# Tuning a nanobody against a bacterial SDR family oxidoreductase

The target was a bacterial SDR family NAD(P)-dependent oxidoreductase, possibly just one domain of it: MNAPSRTAIITGAGSGVGRAAALALHSEGYAVTLAGRREKTLEETATLASSSGERTLVIPTDVTDAGSVRKPV

The starting binder was a nanobody of 115 residues: QVQLVESGGALVQPGGSLRLSCAASGFTIRNLAARWYRQAPGKEREWVAGMNEDGDLTSYEDSVKGRFTISRDDARNTVYLQMNSLKPEDTAVYYCNVRRGRNYWGQGTQVTVSS

Predicted complex (target, then binder):
Amino acid sequence: MNAPSRTAIITGAGSGVGRAAALALHSEGYAVTLAGRREKTLEETATLASSSGERTLVIPTDVTDAGSVRKPV
Amino acid sequence: QVQLVESGGALVQPGGSLRLSCAASGFTIRNLAARWYRQAPGKEREWVAGMNEDGDLTSYEDSVKGRFTISRDDARNTVYLQMNSLKPEDTAVYYCNVRRGRNYWGQGTQVTVSS
Repeated sequence: MNAPSRTAIITGAGSGVGRAAALALHSEGYAVTLAGRREKTLEETATLASSSGERTLVIPTDVTDAGSVRKPV
Repeated sequence: QVQLVESGGALVQPGGSLRLSCAASGFTIRNLAARWYRQAPGKEREWVAGMNEDGDLTSYEDSVKGRFTISRDDARNTVYLQMNSLKPEDTAVYYCNVRRGRNYWGQGTQVTVSS
């Protein structure tokens, strides 16, 4: 039933111009993918866009320390 | 015990397909965002695909668009990555990630694409 919404991937979405662009697009009905280095700031953008997280996806690009991989256990 | 376990990684030829699974135990993945990352030898872990809490927004890194599909089966508490038209450049350890207050990661599953 749901028609595909307009979608955008925004880099640098955790602050500044990227955050502003993400919020503007979201207010126009876009589904937004919020990419950037720091997950916490991306989550802040998602919360500012919608308290329920509607039509947002947070994608941190710096998920480990410098070039390393850890396995959670 | 809270755990994510990836499986389905294998050695396949170029052009082949694989489906990776990420089974969660000790918590429910319903209404959680899910993501796949991969790490090739000597490279940093990179994002591949993601799905939001509702499952109505999926996004993909450019090099895998049209070839990979993320999905979720809430009844089986499992996230999937369908990988088609595999290329040698897709060779990596693939990691599942789910956030529920904190980030949970699996141990990774090796995908090798080679003739």

All structures and binding effects described here were computed rather than measured, and they may be mistaken. Residues are numbered sequentially along each chain, not by an antibody scheme.

The site centred on target strands bearing Thr7, Ala31, Thr33 and Thr56 to Pro60, with Val63 in an adjoining loop and the acidic Glu39 and Glu43 on a helix. The nanobody laid its CDR2 loop on the strands and met the helix with CDR1 and CDR3. From its framework, Trp47 rested on target Ile59, while Tyr37, Arg45 and Trp105 gathered around target Val63.

Each mutant was made from, and compared with, the running best, initially the starting design.

## G50L and Y104D

Binder Gly50, in CDR2, grazed target Leu57 and Ile59, while Tyr104, in CDR3, brushed target Pro72. Upon substitution with G50L and Y104D, the complex was predicted to form far less readily.

The mutant could not be placed reliably on the target. Leucine may have crowded a space that suited glycine, although the loss of the tyrosine could also have mattered.

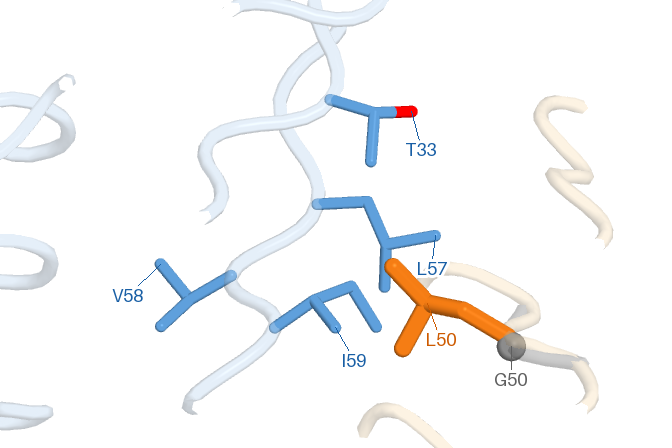
G50L overlaid on the earlier pose near target Thr33 and Leu57 to Ile59, with the old residue gray, the new one orange and the target's residues blue. Throughout, dashed lines are the polar contacts of just the one model drawn; a bond that most other predictions lack is treated as absent in the text.

## G50R and N103R

G50R changed the same glycine, and N103R replaced a CDR3 asparagine that hydrogen-bonded to target Glu39. Modelling indicated severely impaired binding.

No dependable pose emerged. A second large residue at position 50 again suggested crowding, but this one also came with a partner that might share the blame.

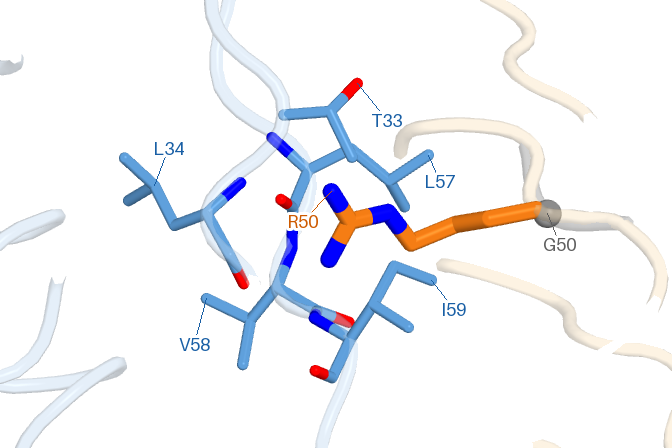
G50R overlaid on the earlier pose, beside target Thr33, Leu34 and Leu57 to Ile59.

## N103H

N103H alone exchanged binder Asn103, the hydrogen-bond partner of target Glu39, for histidine. The prediction was that this was probably a much worse binder.

Its position on the target was uncertain. The ring may have fitted poorly at a glutamate already engaged by binder Arg35 and Arg99.

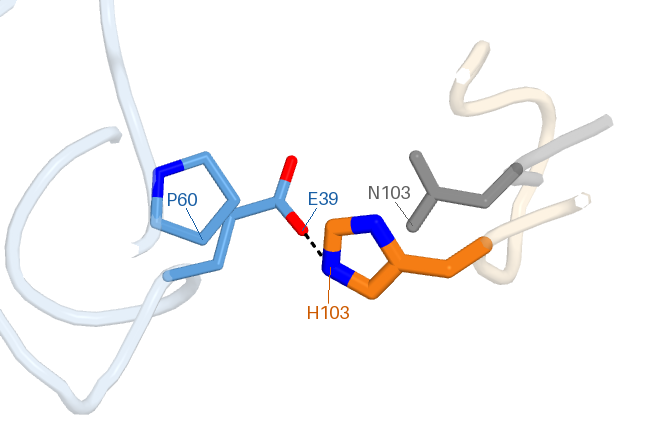
N103H with target Glu39 and Pro60.

## R35Y

Binder Arg35, in CDR1, formed a salt bridge with target Glu39, hydrogen-bonded to the backbone of Val58 and lay against Ile59 and Pro60. In the presence of R35Y, modelled binding appeared diminished.

The new contacts could not be established. Tyrosine cannot form a salt bridge, and its rigid ring may have been awkward to accommodate.

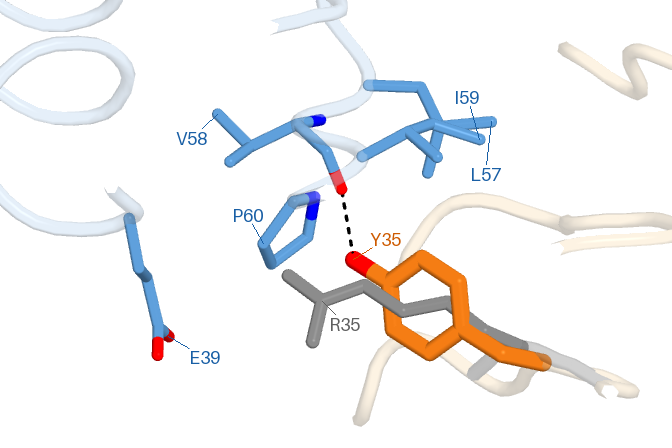
R35Y with target Glu39 and Leu57 to Pro60.

## L57D and S59Q

In CDR2, binder Leu57 nestled against target Thr7, Ala31, Thr56 and Leu57, while binder Ser59 touched and hydrogen-bonded to target Thr33. L57D with S59Q was predicted to render the nanobody far less potent at binding.

No clear binding arrangement was found. Burying a charged aspartate where leucine had packed would plausibly be costly, and glutamine may have been too long to reproduce serine's bond.

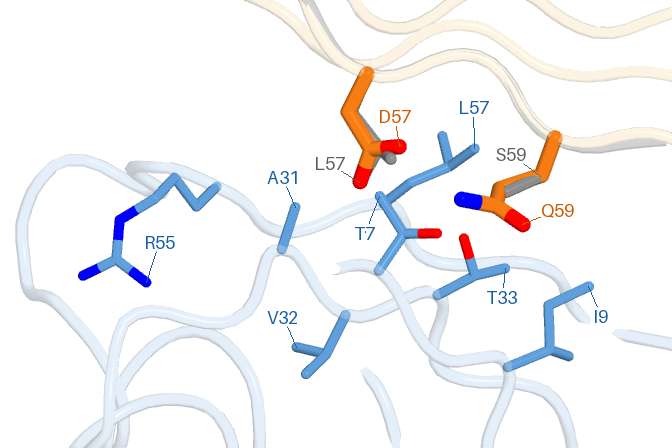
L57D and S59Q overlaid on the earlier pose, near target Thr7, Ile9, Ala31, Thr33 and Leu57.

## R35Q and R99I

These substitutions removed both binder arginines that paired with the helix: Arg35 at target Glu39, and CDR3 Arg99 at target Glu39 and Glu43. With R35Q and R99I, the complex was expected to form much less readily.

The pose was unresolved. Losing both positive charges probably left the acidic patch poorly compensated.

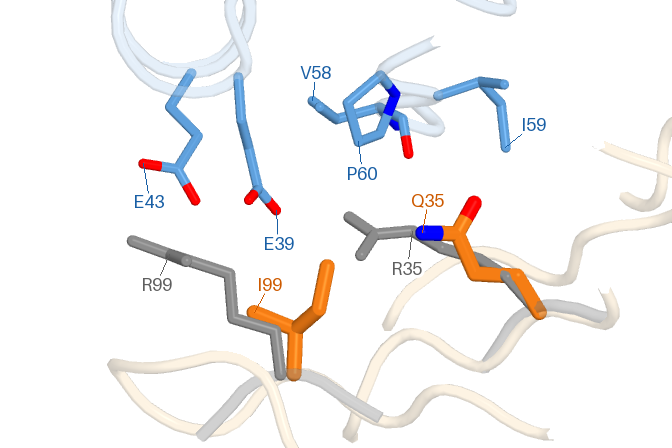
R35Q and R99I overlaid on the earlier pose, with target Glu39, Glu43 and Val58 to Pro60.

## R35K

R35K put a lysine where binder Arg35 had linked target Glu39 to the backbone of Val58. The computed result was greatly impaired binding.

Again there was no trustworthy pose. Positive charge alone was apparently insufficient here, perhaps because lysine's single amino group cannot span partners as arginine's broad guanidinium group can. The starting design remained the running best.

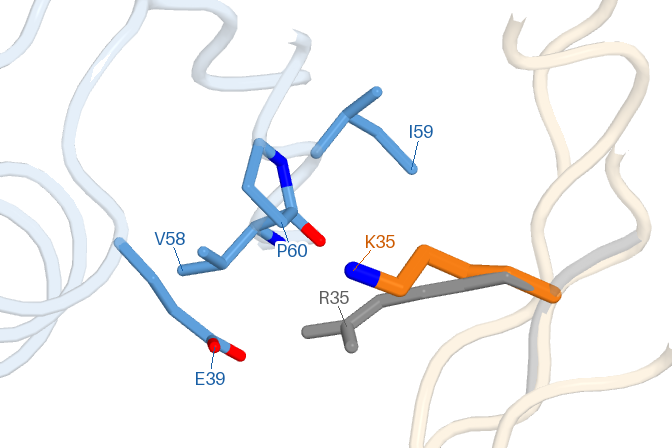
R35K overlaid on the earlier pose, with target Glu39 and Val58 to Pro60.

## R35I and E53T

R35I replaced the same bridging arginine with a branched hydrocarbon, and E53T changed a CDR2 glutamate that skimmed target Gly53 and Thr56. By prediction this was probably a better binder, and it became the running best.

Ile35 kept only the packing on target Ile59, and Thr53 had no stable contact. Binder Arg99 stopped packing against the two glutamates, though it kept its salt bridge to Glu39, and now rested on target Val58 and hydrogen-bonded to its backbone.

Isoleucine may have suited the nonpolar strand surface while letting Arg99 take over part of the old arginine's role. Removing the charge of Glu53 could also have helped, so neither substitution earned sole credit.

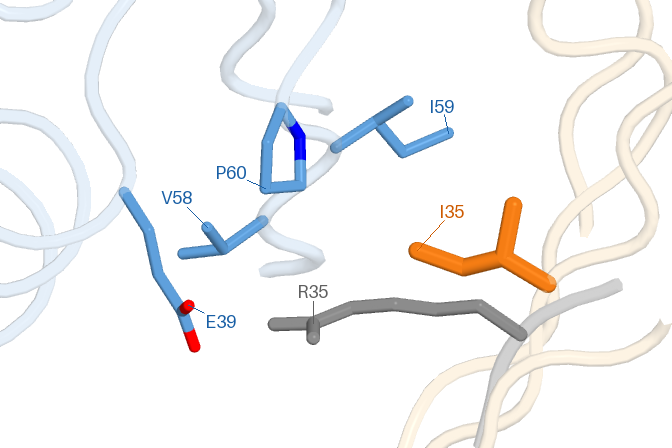
R35I with target Glu39 and Val58 to Pro60.

## R99K

Binder Arg99 now engaged both Glu39 and Val58 of the target. In the presence of R99K, predicted binding appeared enhanced, and the substitution was carried forward.

Lys99 retained the salt bridge to Glu39 but gave up the Val58 contacts. The contacts alone did not explain the gain, though a slimmer cation may have fitted more comfortably.

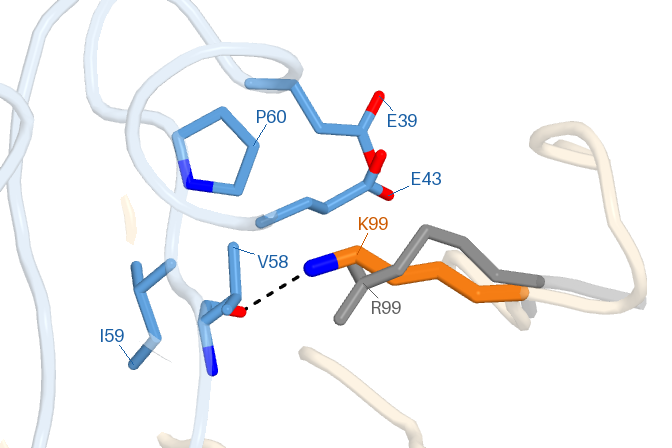
R99K with target Glu39, Glu43 and Val58 to Pro60.

## S59P and N103H

Binder Ser59 lay against target Ile9 and Thr33, hydrogen-bonding to the latter, and Asn103 still bonded to target Glu39. S59P with N103H rendered the nanobody more potent at binding in the prediction, and both joined the running best.

The pose shifted. Pro59 lost the hydrogen bond but packed against target Leu57 as well as Ile9 and Thr33, a largely nonpolar patch that plausibly suited its ring. His103 kept the bond to Glu39 and also leaned on that residue.

N103H had been very damaging in the starting design. Its acceptance here suggested that its effect depended on context, perhaps the new residues at 35 and 99 or the altered pose.

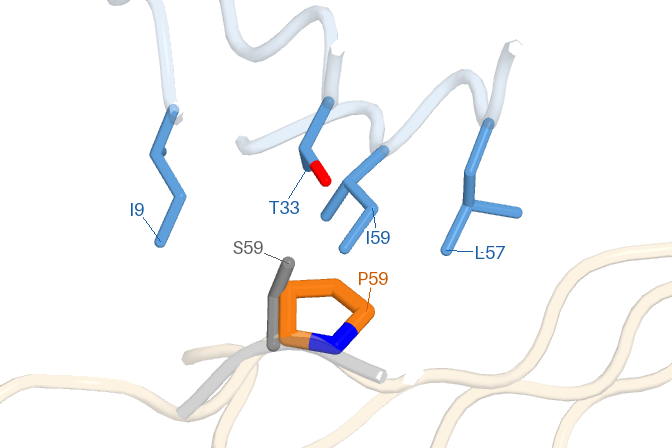
S59P with target Ile9, Thr33, Leu57 and Ile59.

## P59S

P59S restored serine where binder Pro59 touched target Ile9, Thr33 and Leu57. Upon this substitution, the complex was predicted to form less readily.

Ser59 regained the hydrogen bond to Thr33 but lost contact with target Leu57. This mutant isolated the proline's contribution: its packing, or its stiffening of the backbone, seemed worth more than the hydrogen bond.

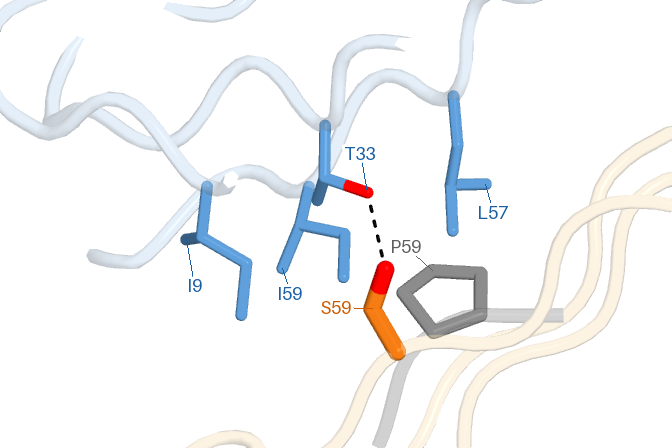
P59S with target Ile9, Thr33, Leu57 and Ile59.

## D54K and P59S

The same reversal of Pro59 was combined with D54K, at a CDR2 aspartate with no lasting target contact. Modelling pointed to severely impaired binding.

The nanobody moved, Ser59 engaged only target Thr33, and Lys54 found no steady partner. Since the loss exceeded that from P59S alone, the charge reversal probably added harm indirectly.

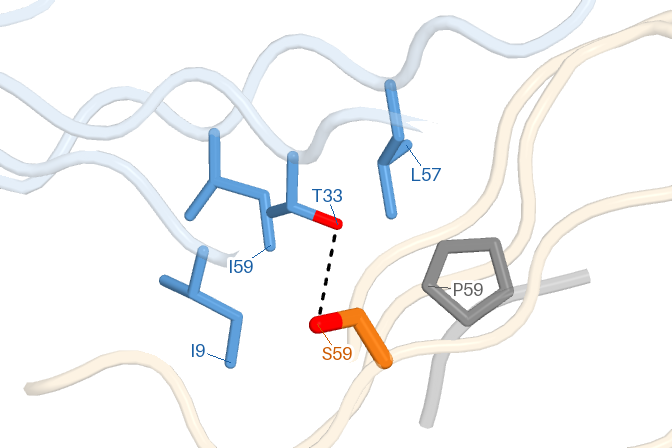
P59S in the double mutant, with target Ile9, Thr33, Leu57 and Ile59.

## D54K and T58I

Neither Asp54 nor Thr58 of the binder's CDR2 touched the target consistently. The mutant carrying D54K and T58I was computed to be, in all likelihood, a much worse binder.

The pose changed, with Lys54 just reaching target Glu54 and Ile58 making no regular contact. These contacts offered little explanation, but the substitutions may have disturbed the loop's shape.

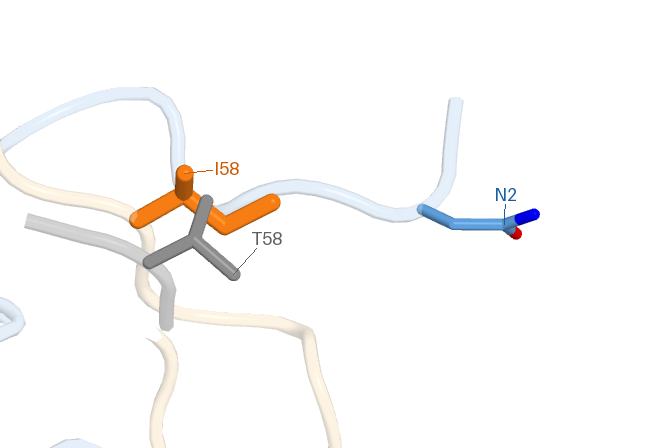
T58I with target Asn2.

## T53E and D54K

Binder Thr53 and Asp54 both lacked steady partners on the target. In the presence of T53E and D54K, computed binding appeared sharply diminished.

No reliable pose was available to interpret. Suspicion again fell on Lys54, although the restored glutamate could have contributed.

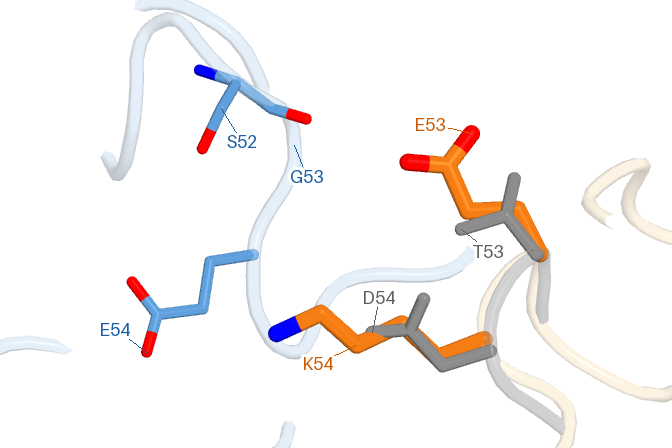
T53E and D54K overlaid on the earlier pose, near target Ser52, Gly53 and Glu54.

## A34V and P59S

Binder Ala34, in CDR1, had no persistent target contact, whereas Pro59 sat on target Ile9, Thr33 and Leu57. A34V with P59S was predicted to render the nanobody less potent at binding.

Val34 stayed unengaged, and Ser59 touched and bonded to Thr33 alone. Binder Lys99 gained packing on target Glu39, and His103 on target Ala66, but these additions apparently did not offset the missing proline.

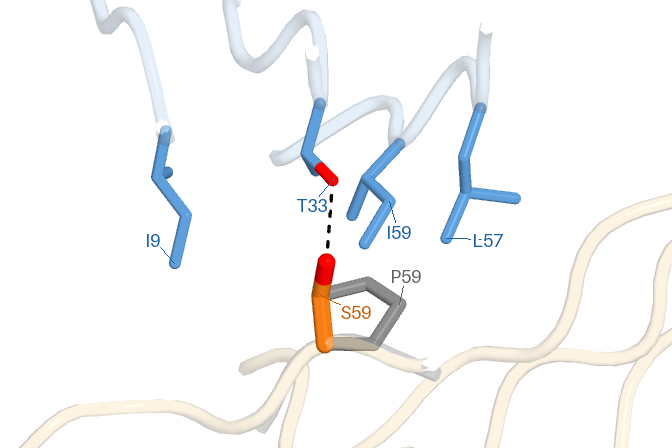
P59S in the mutant also carrying A34V, with target Ile9, Thr33, Leu57 and Ile59.

## I35K and D54K

Binder Ile35 rested on target Ile59, while Asp54 had no regular partner. Upon introduction of I35K and D54K, the complex was expected to form less readily.

Lys35 kept the Ile59 contact and added a hydrogen bond to the backbone of target Val58, while Lys54 remained unengaged. That bond may not have repaid the cost of placing a charge against a nonpolar surface, but D54K could equally have caused the loss.

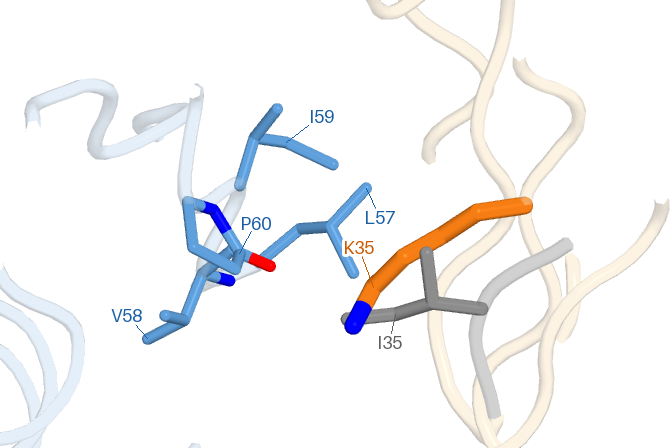
I35K with target Leu57 to Pro60.

## I35K and T53E

I35K again replaced the isoleucine lying on target Ile59, this time with T53E at a binder position without steady contact. The modelled outcome was impaired binding.

Lys35 packed on Ile59 without the backbone bond, Glu53 found no lasting partner, and binder Leu57 lost touch with target Thr56. The result fitted a preference for uncharged residues at 35, 53 or both.

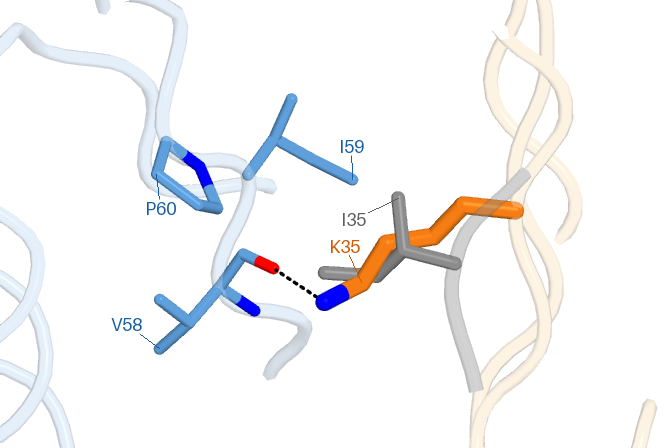
I35K with target Val58, Ile59 and Pro60.

## The resulting design and what the target wants

The best design overall carried R35I, E53T, S59P, R99K and N103H. It was predicted to bind far better than the starting nanobody, with a confidently modelled interface.

Its sequence was: QVQLVESGGALVQPGGSLRLSCAASGFTIRNLAAIWYRQAPGKEREWVAGMNTDGDLTPYEDSVKGRFTISRDDARNTVYLQMNSLKPEDTAVYYCNVKRGRHYWGQGTQVTVSS

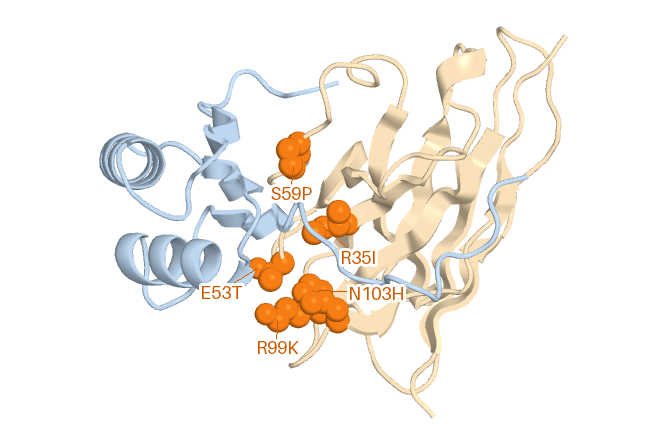
The whole final complex, with the target pale blue, the binder pale orange and the side chains that differ from the start as orange spheres.

On the target's strands, the predictions favored nonpolar binder side chains: Ile35 on target Ile59, Trp47 on Ile9 and Ile59, Leu57 on Thr7, Ala31 and Thr56, and Pro59 on Ile9, Thr33 and Leu57. Binder Asn52 also touched target Leu57. Framework Tyr37, Arg45 and Trp105 surrounded target Val63, with Tyr37 hydrogen-bonding to the backbone of Pro60, although neither Asn52 nor these framework positions were varied.

At the acidic helix, the predictions favored lysine at binder position 99, which bridged target Glu39 and Glu43 in the final complex. A hydrogen-bonding side chain at 103 accompanied it, with histidine accepted only in the later background. Of the five retained substitutions, only R99K and S59P had support from single-substitution comparisons.

The predictions argued against lysine or tyrosine at binder position 35 and against returning to serine at 59. Less certainly, because they were tried only in pairs, they also disfavored bulky residues at 50, aspartate at 57, loss of the positive charge at 99 and lysine at 54.